The target is a DUF4440 domain-containing protein: MNADEKAVADVLNQYEAALNASSTRAVMLLYADDGVFMPQHFQSSVGAEAIRSAYDIVFDAIQLTVKFAVQEIRQLSPDWVVARTNSAGSVKIHATGESKAEANQELFLFQKVAGTWKIARYAFSTTNPAAV

The starting nanobody, numbered sequentially along its chain: EVQLQASGGGLVQAGGSLRLSCAASRSSFKFYNPGWYRQAPGKQRELVASITTAGITNYPDSVKGRFAISRDNAENTVYLQMNSLKPEDTAVYYCNTRLIGDVEFWGQGTQVTVSS

Here is the predicted structure of the unmutated complex.
Amino acid sequence: MNADEKAVADVLNQYEAALNASSTRAVMLLYADDGVFMPQHFQSSVGAEAIRSAYDIVFDAIQLTVKFAVQEIRQLSPDWVVARTNSAGSVKIHATGESKAEANQELFLFQKVAGTWKIARYAFSTTNPAAV
Amino acid sequence: EVQLQASGGGLVQAGGSLRLSCAASRSSFKFYNPGWYRQAPGKQRELVASITTAGITNYPDSVKGRFAISRDNAENTVYLQMNSLKPEDTAVYYCNTRLIGDVEFWGQGTQVTVSS
């Protein structure tokens, strides 16, 4: 990995830590101001206000305990890097205290903004078997 | 935090109609995918309607064409219009909603009884 790809790997580590800390503030530091969050089964959250609202709702409802495994980091241009990951872990529901397994595959598009790598686009889909 | 309250159940004659509503105590329903389920005595709970944030609906064959789900994001409410009701539709009806990550939240049920 070149220096930019190593810097993106560090952002992915920070994203994992932000999710596990339920910290919307930490997540928002990693997104570009015009970023897009594209969760499975939901319309995209476009821009900082929409993204903040989505993560606030998620962290109010659940506690994530997840580990990201980088599958691929590839620089496409001086200011653009794509990353592909798998994640696995658990979700604890605050209201009930119940926990369930969670697993996803993720696609990240990173943009270099003022010398710092930011999440420009993030989409994920489950790798769990389909529910009935 | 998430509280779902289903209402609008009751007794109705076969061929009649009911409209169920489910209110959520939250400011933005657009991050949730609601649905309606029912459970008759001695049976498994089954889906009867779901709607996505994009407005895409899904129904099992047993109710398709008779039931219609809709949502009002301004009121944080989802509705189930039930037409041409049959005695087989008698059940406790539950609303649920799903958050990002397939996390489900359930409301208390409302009884629907369809007399012949």

Every structure and binding outcome here is a computer prediction, not a measurement.

## Mutant 1: Thr53→Gln

Thr53, in the nanobody's CDR2, hydrogen-bonded to the backbone of target Gln43. With glutamine there, predicted affinity was higher, and the mutant became the current lead. Gln53 kept the bond and also lay against target Phe42, probably helped by its longer reach. Elsewhere, binder Phe105 gained contact with target Ile93.

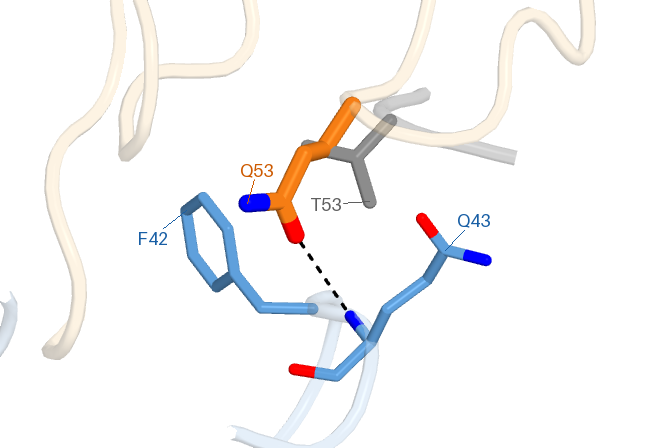
Thr53→Gln beside target Phe42 and Gln43, with the old side chain gray, the new one orange and target residues blue. Each close-up shows one of several predicted models, with close polar atoms joined by dashes; the discussion ignores those that don't recur across predictions.

## Mutant 2: Tyr32→Trp + Arg98→Ile + Ile100→Met

Tyr32 in CDR1 rested on target Ile57. In CDR3, Arg98 grazed target Phe42, while Ile100 sat among target Phe37, Pro39, Phe42, Val58 and Phe124. The mutant ranked far worse and could not be placed reliably on the target. Disturbing Ile100's hydrophobic fit is a plausible cause, but the substitutions were not separated.

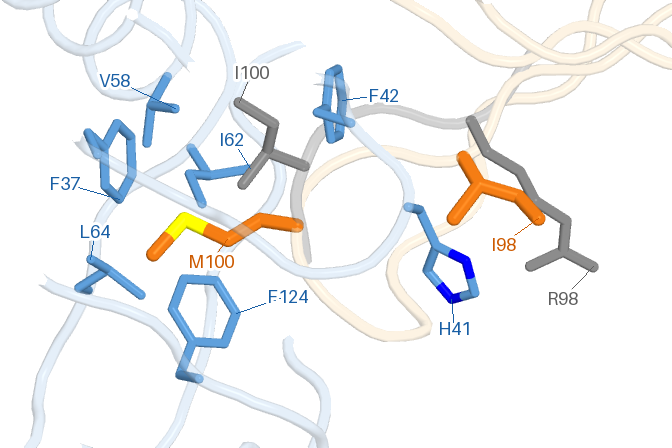
Arg98→Ile + Ile100→Met near target Phe37, Phe42, Val58 and Phe124.

## Mutant 3: Gln53→Thr + Ala54→Gly

In CDR2, Gln53 contacted target Phe42 and the Gln43 backbone, and Ala54 leaned on that same Gln43. Predicted affinity was lower. Thr53 preserved glutamine's contacts, but Gly54 scarcely reached the target. Undoing the earlier gain, removing a methyl group and loosening the loop could each have contributed.

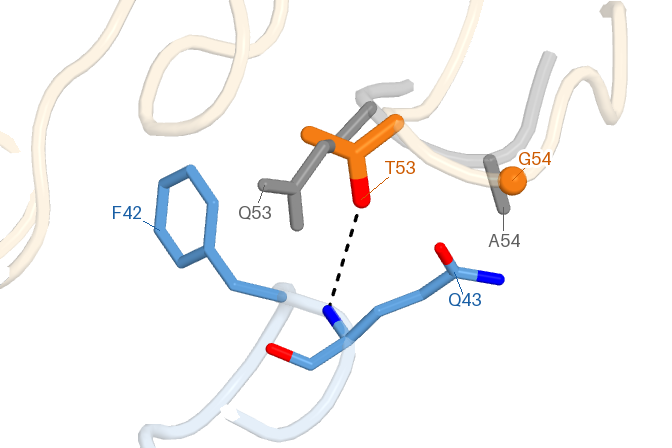
Gln53→Thr + Ala54→Gly beside target Phe42 and Gln43.

## Mutant 4: Ala54→His + Ile100→Trp

Binder Ala54 touched target Gln43, and Ile100 occupied the hydrophobic patch around target Phe37. This pair was predicted to bind worse. His54 still met Gln43, while Trp100 left target Pro39 and Phe42 for Ile62, Leu64 and a hydrogen bond to Glu102. The nanobody shifted, losing some contacts, gaining others and bringing its Asp102 near the like-charged target Glu102. Tryptophan's bulk may have forced the move.

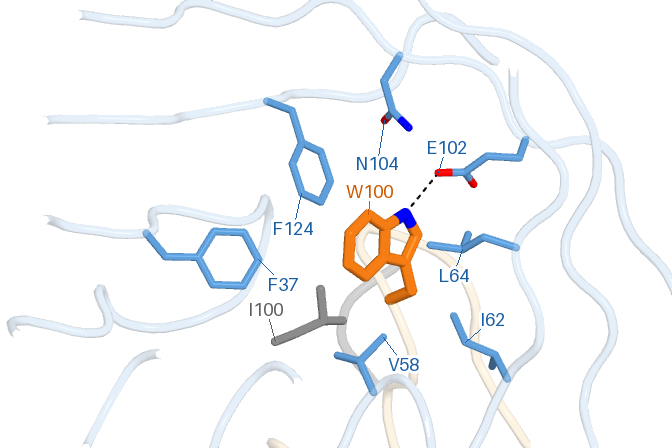
Ile100→Trp among target Phe37, Val58, Ile62, Leu64, Glu102 and Phe124.

## Mutant 5: Arg98→Lys

Arg98 of CDR3 only brushed target Phe42. Lysine left predicted affinity essentially unchanged and was not adopted. It kept both the positive charge and the marginal contact, which probably explains the indifference.

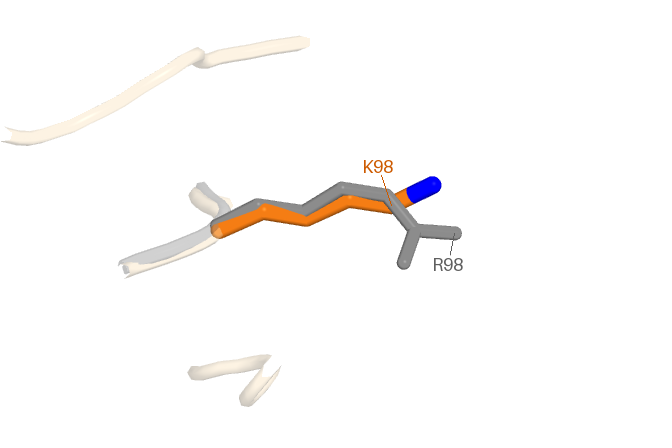
Arg98→Lys, with no target residue close enough to be drawn.

## Mutant 6: Ile100→Leu

Binder Ile100 nestled against target Phe37, Pro39, Phe42, Val58 and Phe124. The leucine mutant ranked far worse, and no dependable binding geometry emerged. These side chains match in size but branch at different carbons, so the patch appears to select for shape as well as hydrophobicity.

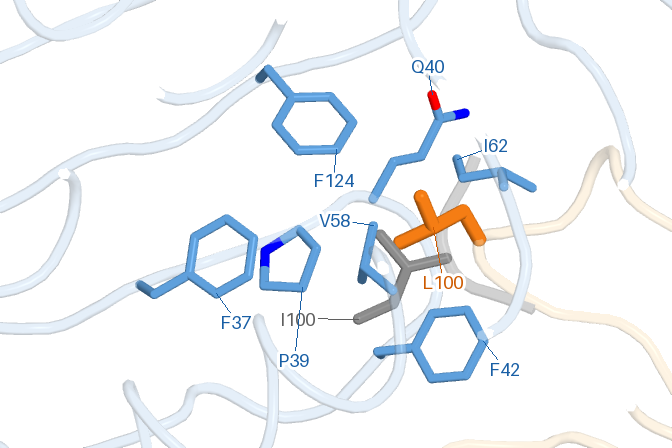
Ile100→Leu near target Phe37, Pro39, Phe42, Val58 and Phe124.

## Mutant 7: Ala54→Tyr

The small Ala54 of CDR2 sat against target Gln43. Predicted affinity was far lower with tyrosine, and the nanobody's placement became uncertain. A long, rigid phenol side chain may not fit here, although the smaller histidine had retained contact in mutant 4.

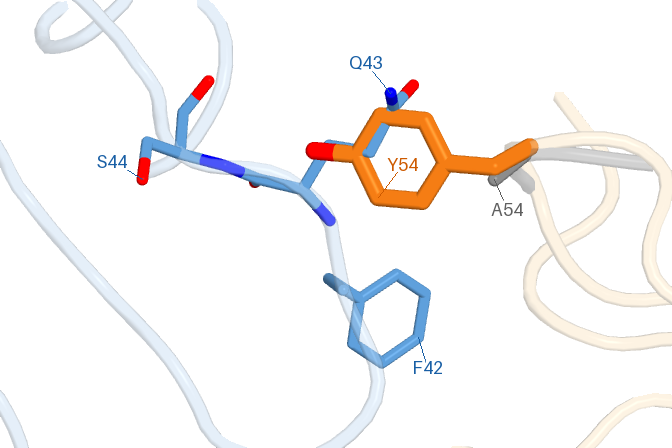
Ala54→Tyr laid onto the current lead's pose, beside target Phe42, Gln43 and Ser44.

## Mutant 8: Arg98→Lys + Gly101→Tyr

Both CDR3 residues made only glancing contact, Arg98 with target Phe42 and Gly101 with target Glu102. The mutant ranked better, and both substitutions entered the current lead. Tyr101 spread over target Ile62, Leu64, Glu102 and Phe124, and its backbone hydrogen-bonded to target Lys100, though binder Phe31 lost touch with target Ser53. Since Lys98 alone had been neutral, the gain likely came from the ring covering a largely hydrophobic surface.

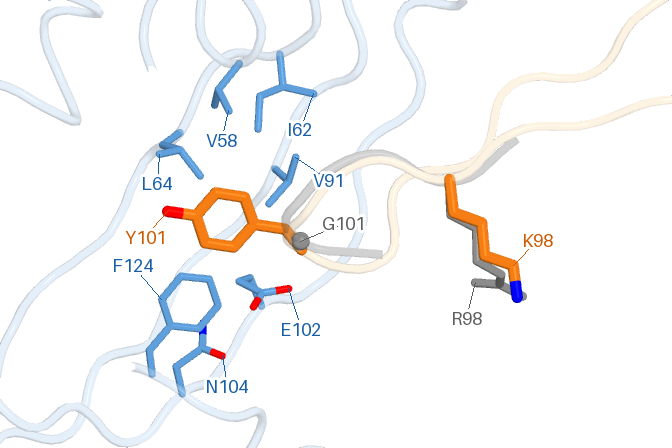
Arg98→Lys + Gly101→Tyr with target Ile62, Leu64, Glu102 and Phe124.

## Mutant 9: Gln53→Arg + Asp102→Glu

Binder Gln53 engaged target Phe42 and Gln43, while Asp102 in CDR3 skimmed target His41 and Lys100. The combination was predicted to bind worse. The new Glu102 bonded through its backbone to target Lys100, but Arg53 found no stable partner, and binder Asn33 lost its hydrogen bond to the target His41 backbone. Those losses apparently outweighed the gain.

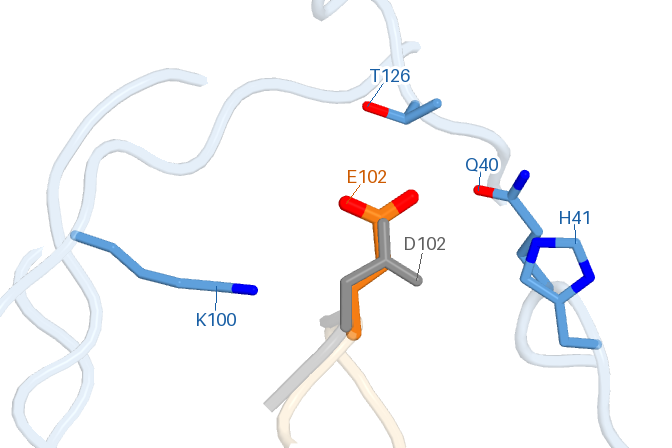
Asp102→Glu near target Gln40, His41, Lys100 and Thr126.

## Mutant 10: Ser27→Phe

Ser27 in CDR1 lay just within reach of target Ile57. Phenylalanine ranked worse. Its ring made no lasting contact with the target, and the contacts do not explain the decline.

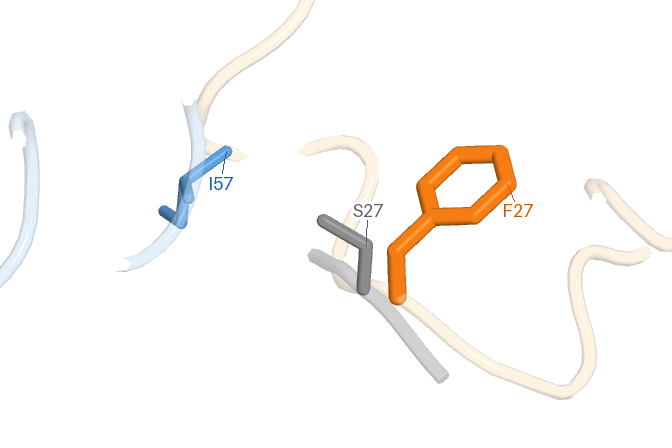
Ser27→Phe with target Ile57.

## Mutant 11: Tyr32→Trp

Binder Tyr32 rested on target Ile57. The mutant ranked about level with the current lead, which was retained. Trp32 met the same residue, suggesting that either ring can serve. Binder Phe105 also reached target Ala61 and Ala95, without evident benefit.

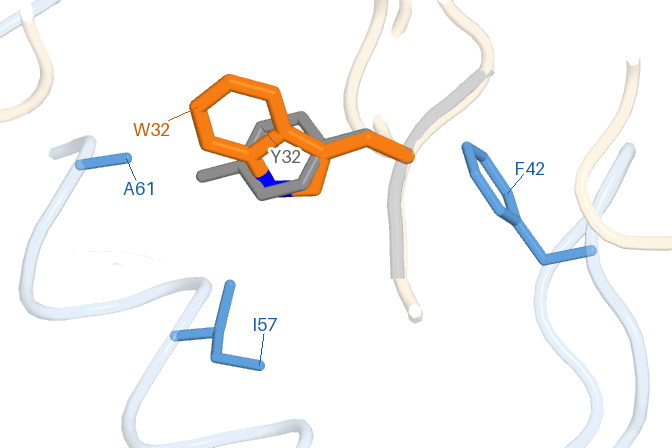
Tyr32→Trp near target Phe42, Ile57 and Ala61.

## Mutant 12: Phe31→Tyr + Thr52→Ser + Asn58→Lys

Phe31 in CDR1 touched target Pro39, Ala54 and Ile57, whereas Thr52 and Asn58 in CDR2 had no consistent target partner. Predicted affinity was higher, making this the current lead. Tyr31 lay against target Ser53 and Ile57, and Ser52 and Lys58 remained off the interface. Tyrosine may suit the more polar spot by the serine, but no substitution can be credited individually.

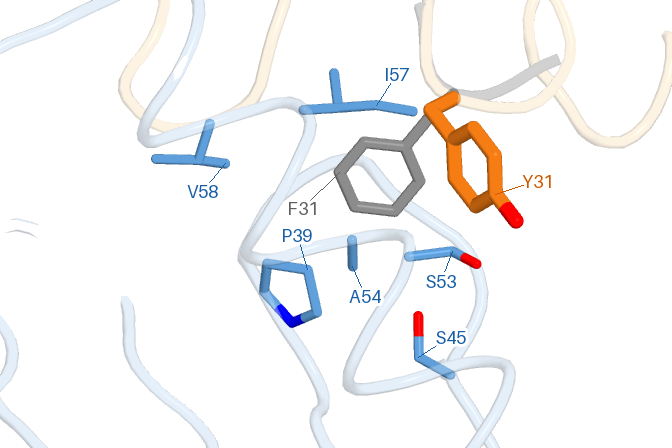
Phe31→Tyr among target Pro39, Ser53, Ala54 and Ile57.

## Mutant 13: Ile100→Val + Tyr101→Phe + Phe105→His

In CDR3, Ile100 filled its hydrophobic patch, Tyr101 covered target Val58, Ile62, Leu64, Glu102 and Phe124, and Phe105 met target Ala61 and Ile93. Together the substitutions ranked worse. Val100 lost target Phe37 and Phe124, Phe101 exchanged target Val58 for Val91, and His105 merely grazed Ala61. Reduced hydrophobic packing is the likely cause, despite a new contact between binder Leu99 and target Ile57.

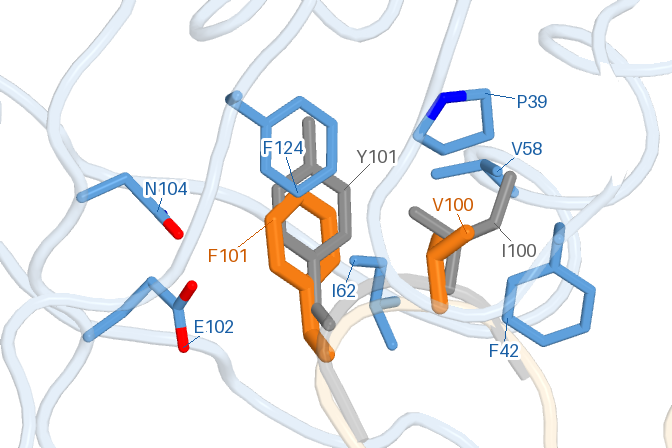
Ile100→Val + Tyr101→Phe near target Pro39, Phe42, Val58, Ile62 and Phe124.

## Mutant 14: Tyr101→Val

Binder Tyr101 stretched from target Glu102 and Phe124 to Val58, Ile62 and Leu64. With valine, the nanobody was predicted to bind worse. Val101 kept the backbone bond to target Lys100 and the packing on Glu102 and Phe124, but seemed too short to cover the rest.

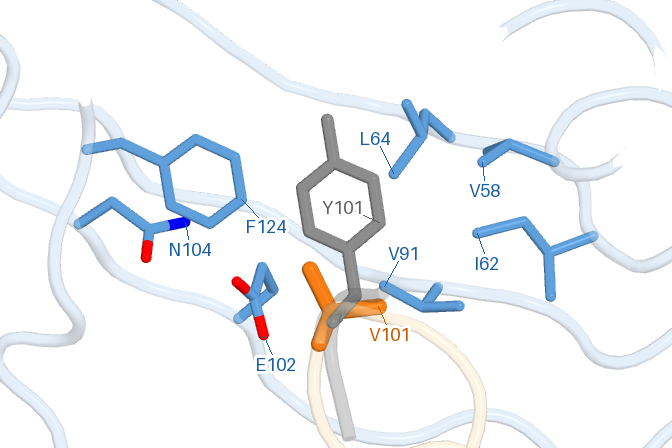
Tyr101→Val with target Val58, Ile62, Leu64, Glu102 and Phe124.

## Mutant 15: Asn33→Asp

Asn33 in CDR1 hydrogen-bonded to the target His41 backbone and touched target Phe42. Aspartate lowered predicted affinity. The packing survived but the bond did not, probably because a carboxylate, unlike an amide, cannot donate a hydrogen bond to a backbone carbonyl.

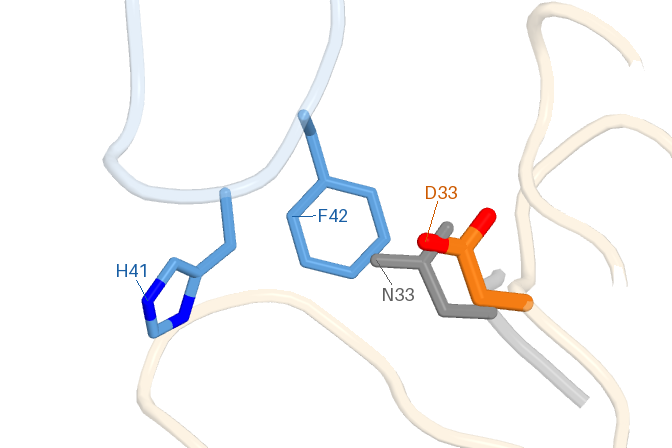
Asn33→Asp beside target His41 and Phe42.

## Mutant 16: Tyr101→Gly

Binder Tyr101 covered the surface around target Ile62 and Leu64 and bonded to target Lys100. Restoring glycine ranked worse. Gly101 held no stable contact, supporting the inference that tyrosine drove the gain in mutant 8.

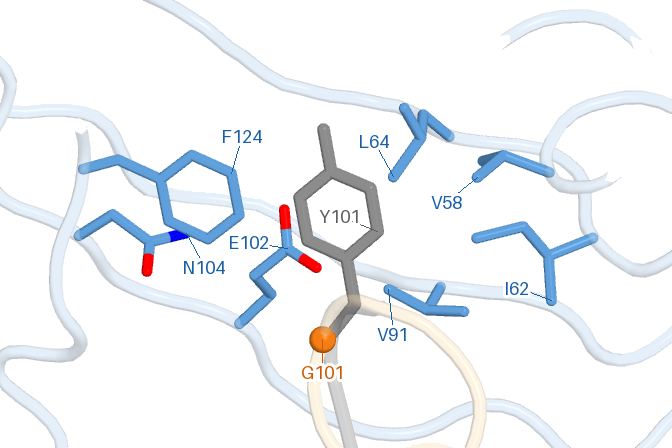
Tyr101→Gly with target Val58, Ile62, Leu64, Glu102 and Phe124.

## What the predictions favor

Mutant 12 was the best design overall, carrying Phe31→Tyr + Thr52→Ser + Thr53→Gln + Asn58→Lys + Arg98→Lys + Gly101→Tyr. It ranked far better than the starting nanobody, and its interface was predicted with moderate confidence.

Its sequence: EVQLQASGGGLVQAGGSLRLSCAASRSSFKYYNPGWYRQAPGKQRELVASISQAGITKYPDSVKGRFAISRDNAENTVYLQMNSLKPEDTAVYYCNTKLIYDVEFWGQGTQVTVSS

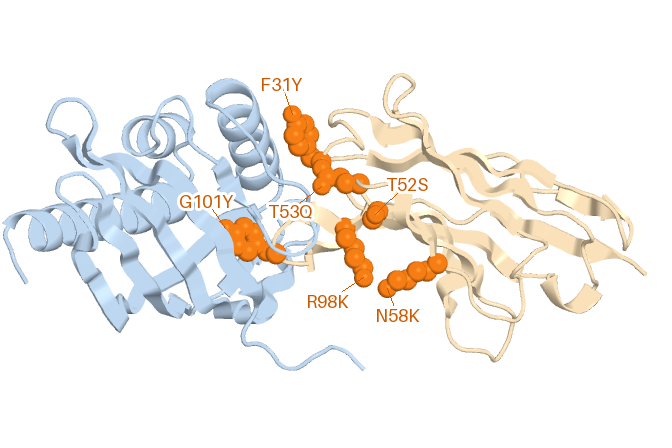
The final complex, with the target pale blue, the binder pale orange and side chains that differ from the start as orange spheres.

The predictions favor a CDR3 that closely fits the target's hydrophobic surface. That means isoleucine at binder position 100, against target Phe37, Pro39, Phe42, Val58 and Phe124, and tyrosine at 101, extending the cover to target Ile62 and Leu64. Nonpolar Val103 and Phe105 of the binder continue the packing around target Ile93.

Beside this core, they favor neutral amides at binder positions 33 and 53, bonding to the backbone of target His41 and Gln43, a small alanine at 54, and aromatic rings at 31 and 32 against target Ile57. Arginine or lysine served equally at binder position 98, as did tyrosine or tryptophan at 32.

In the binder, they disfavor reshaping Ile100, even to leucine, shrinking Tyr101, putting aspartate at 33, and adding a large ring at 54 or 27.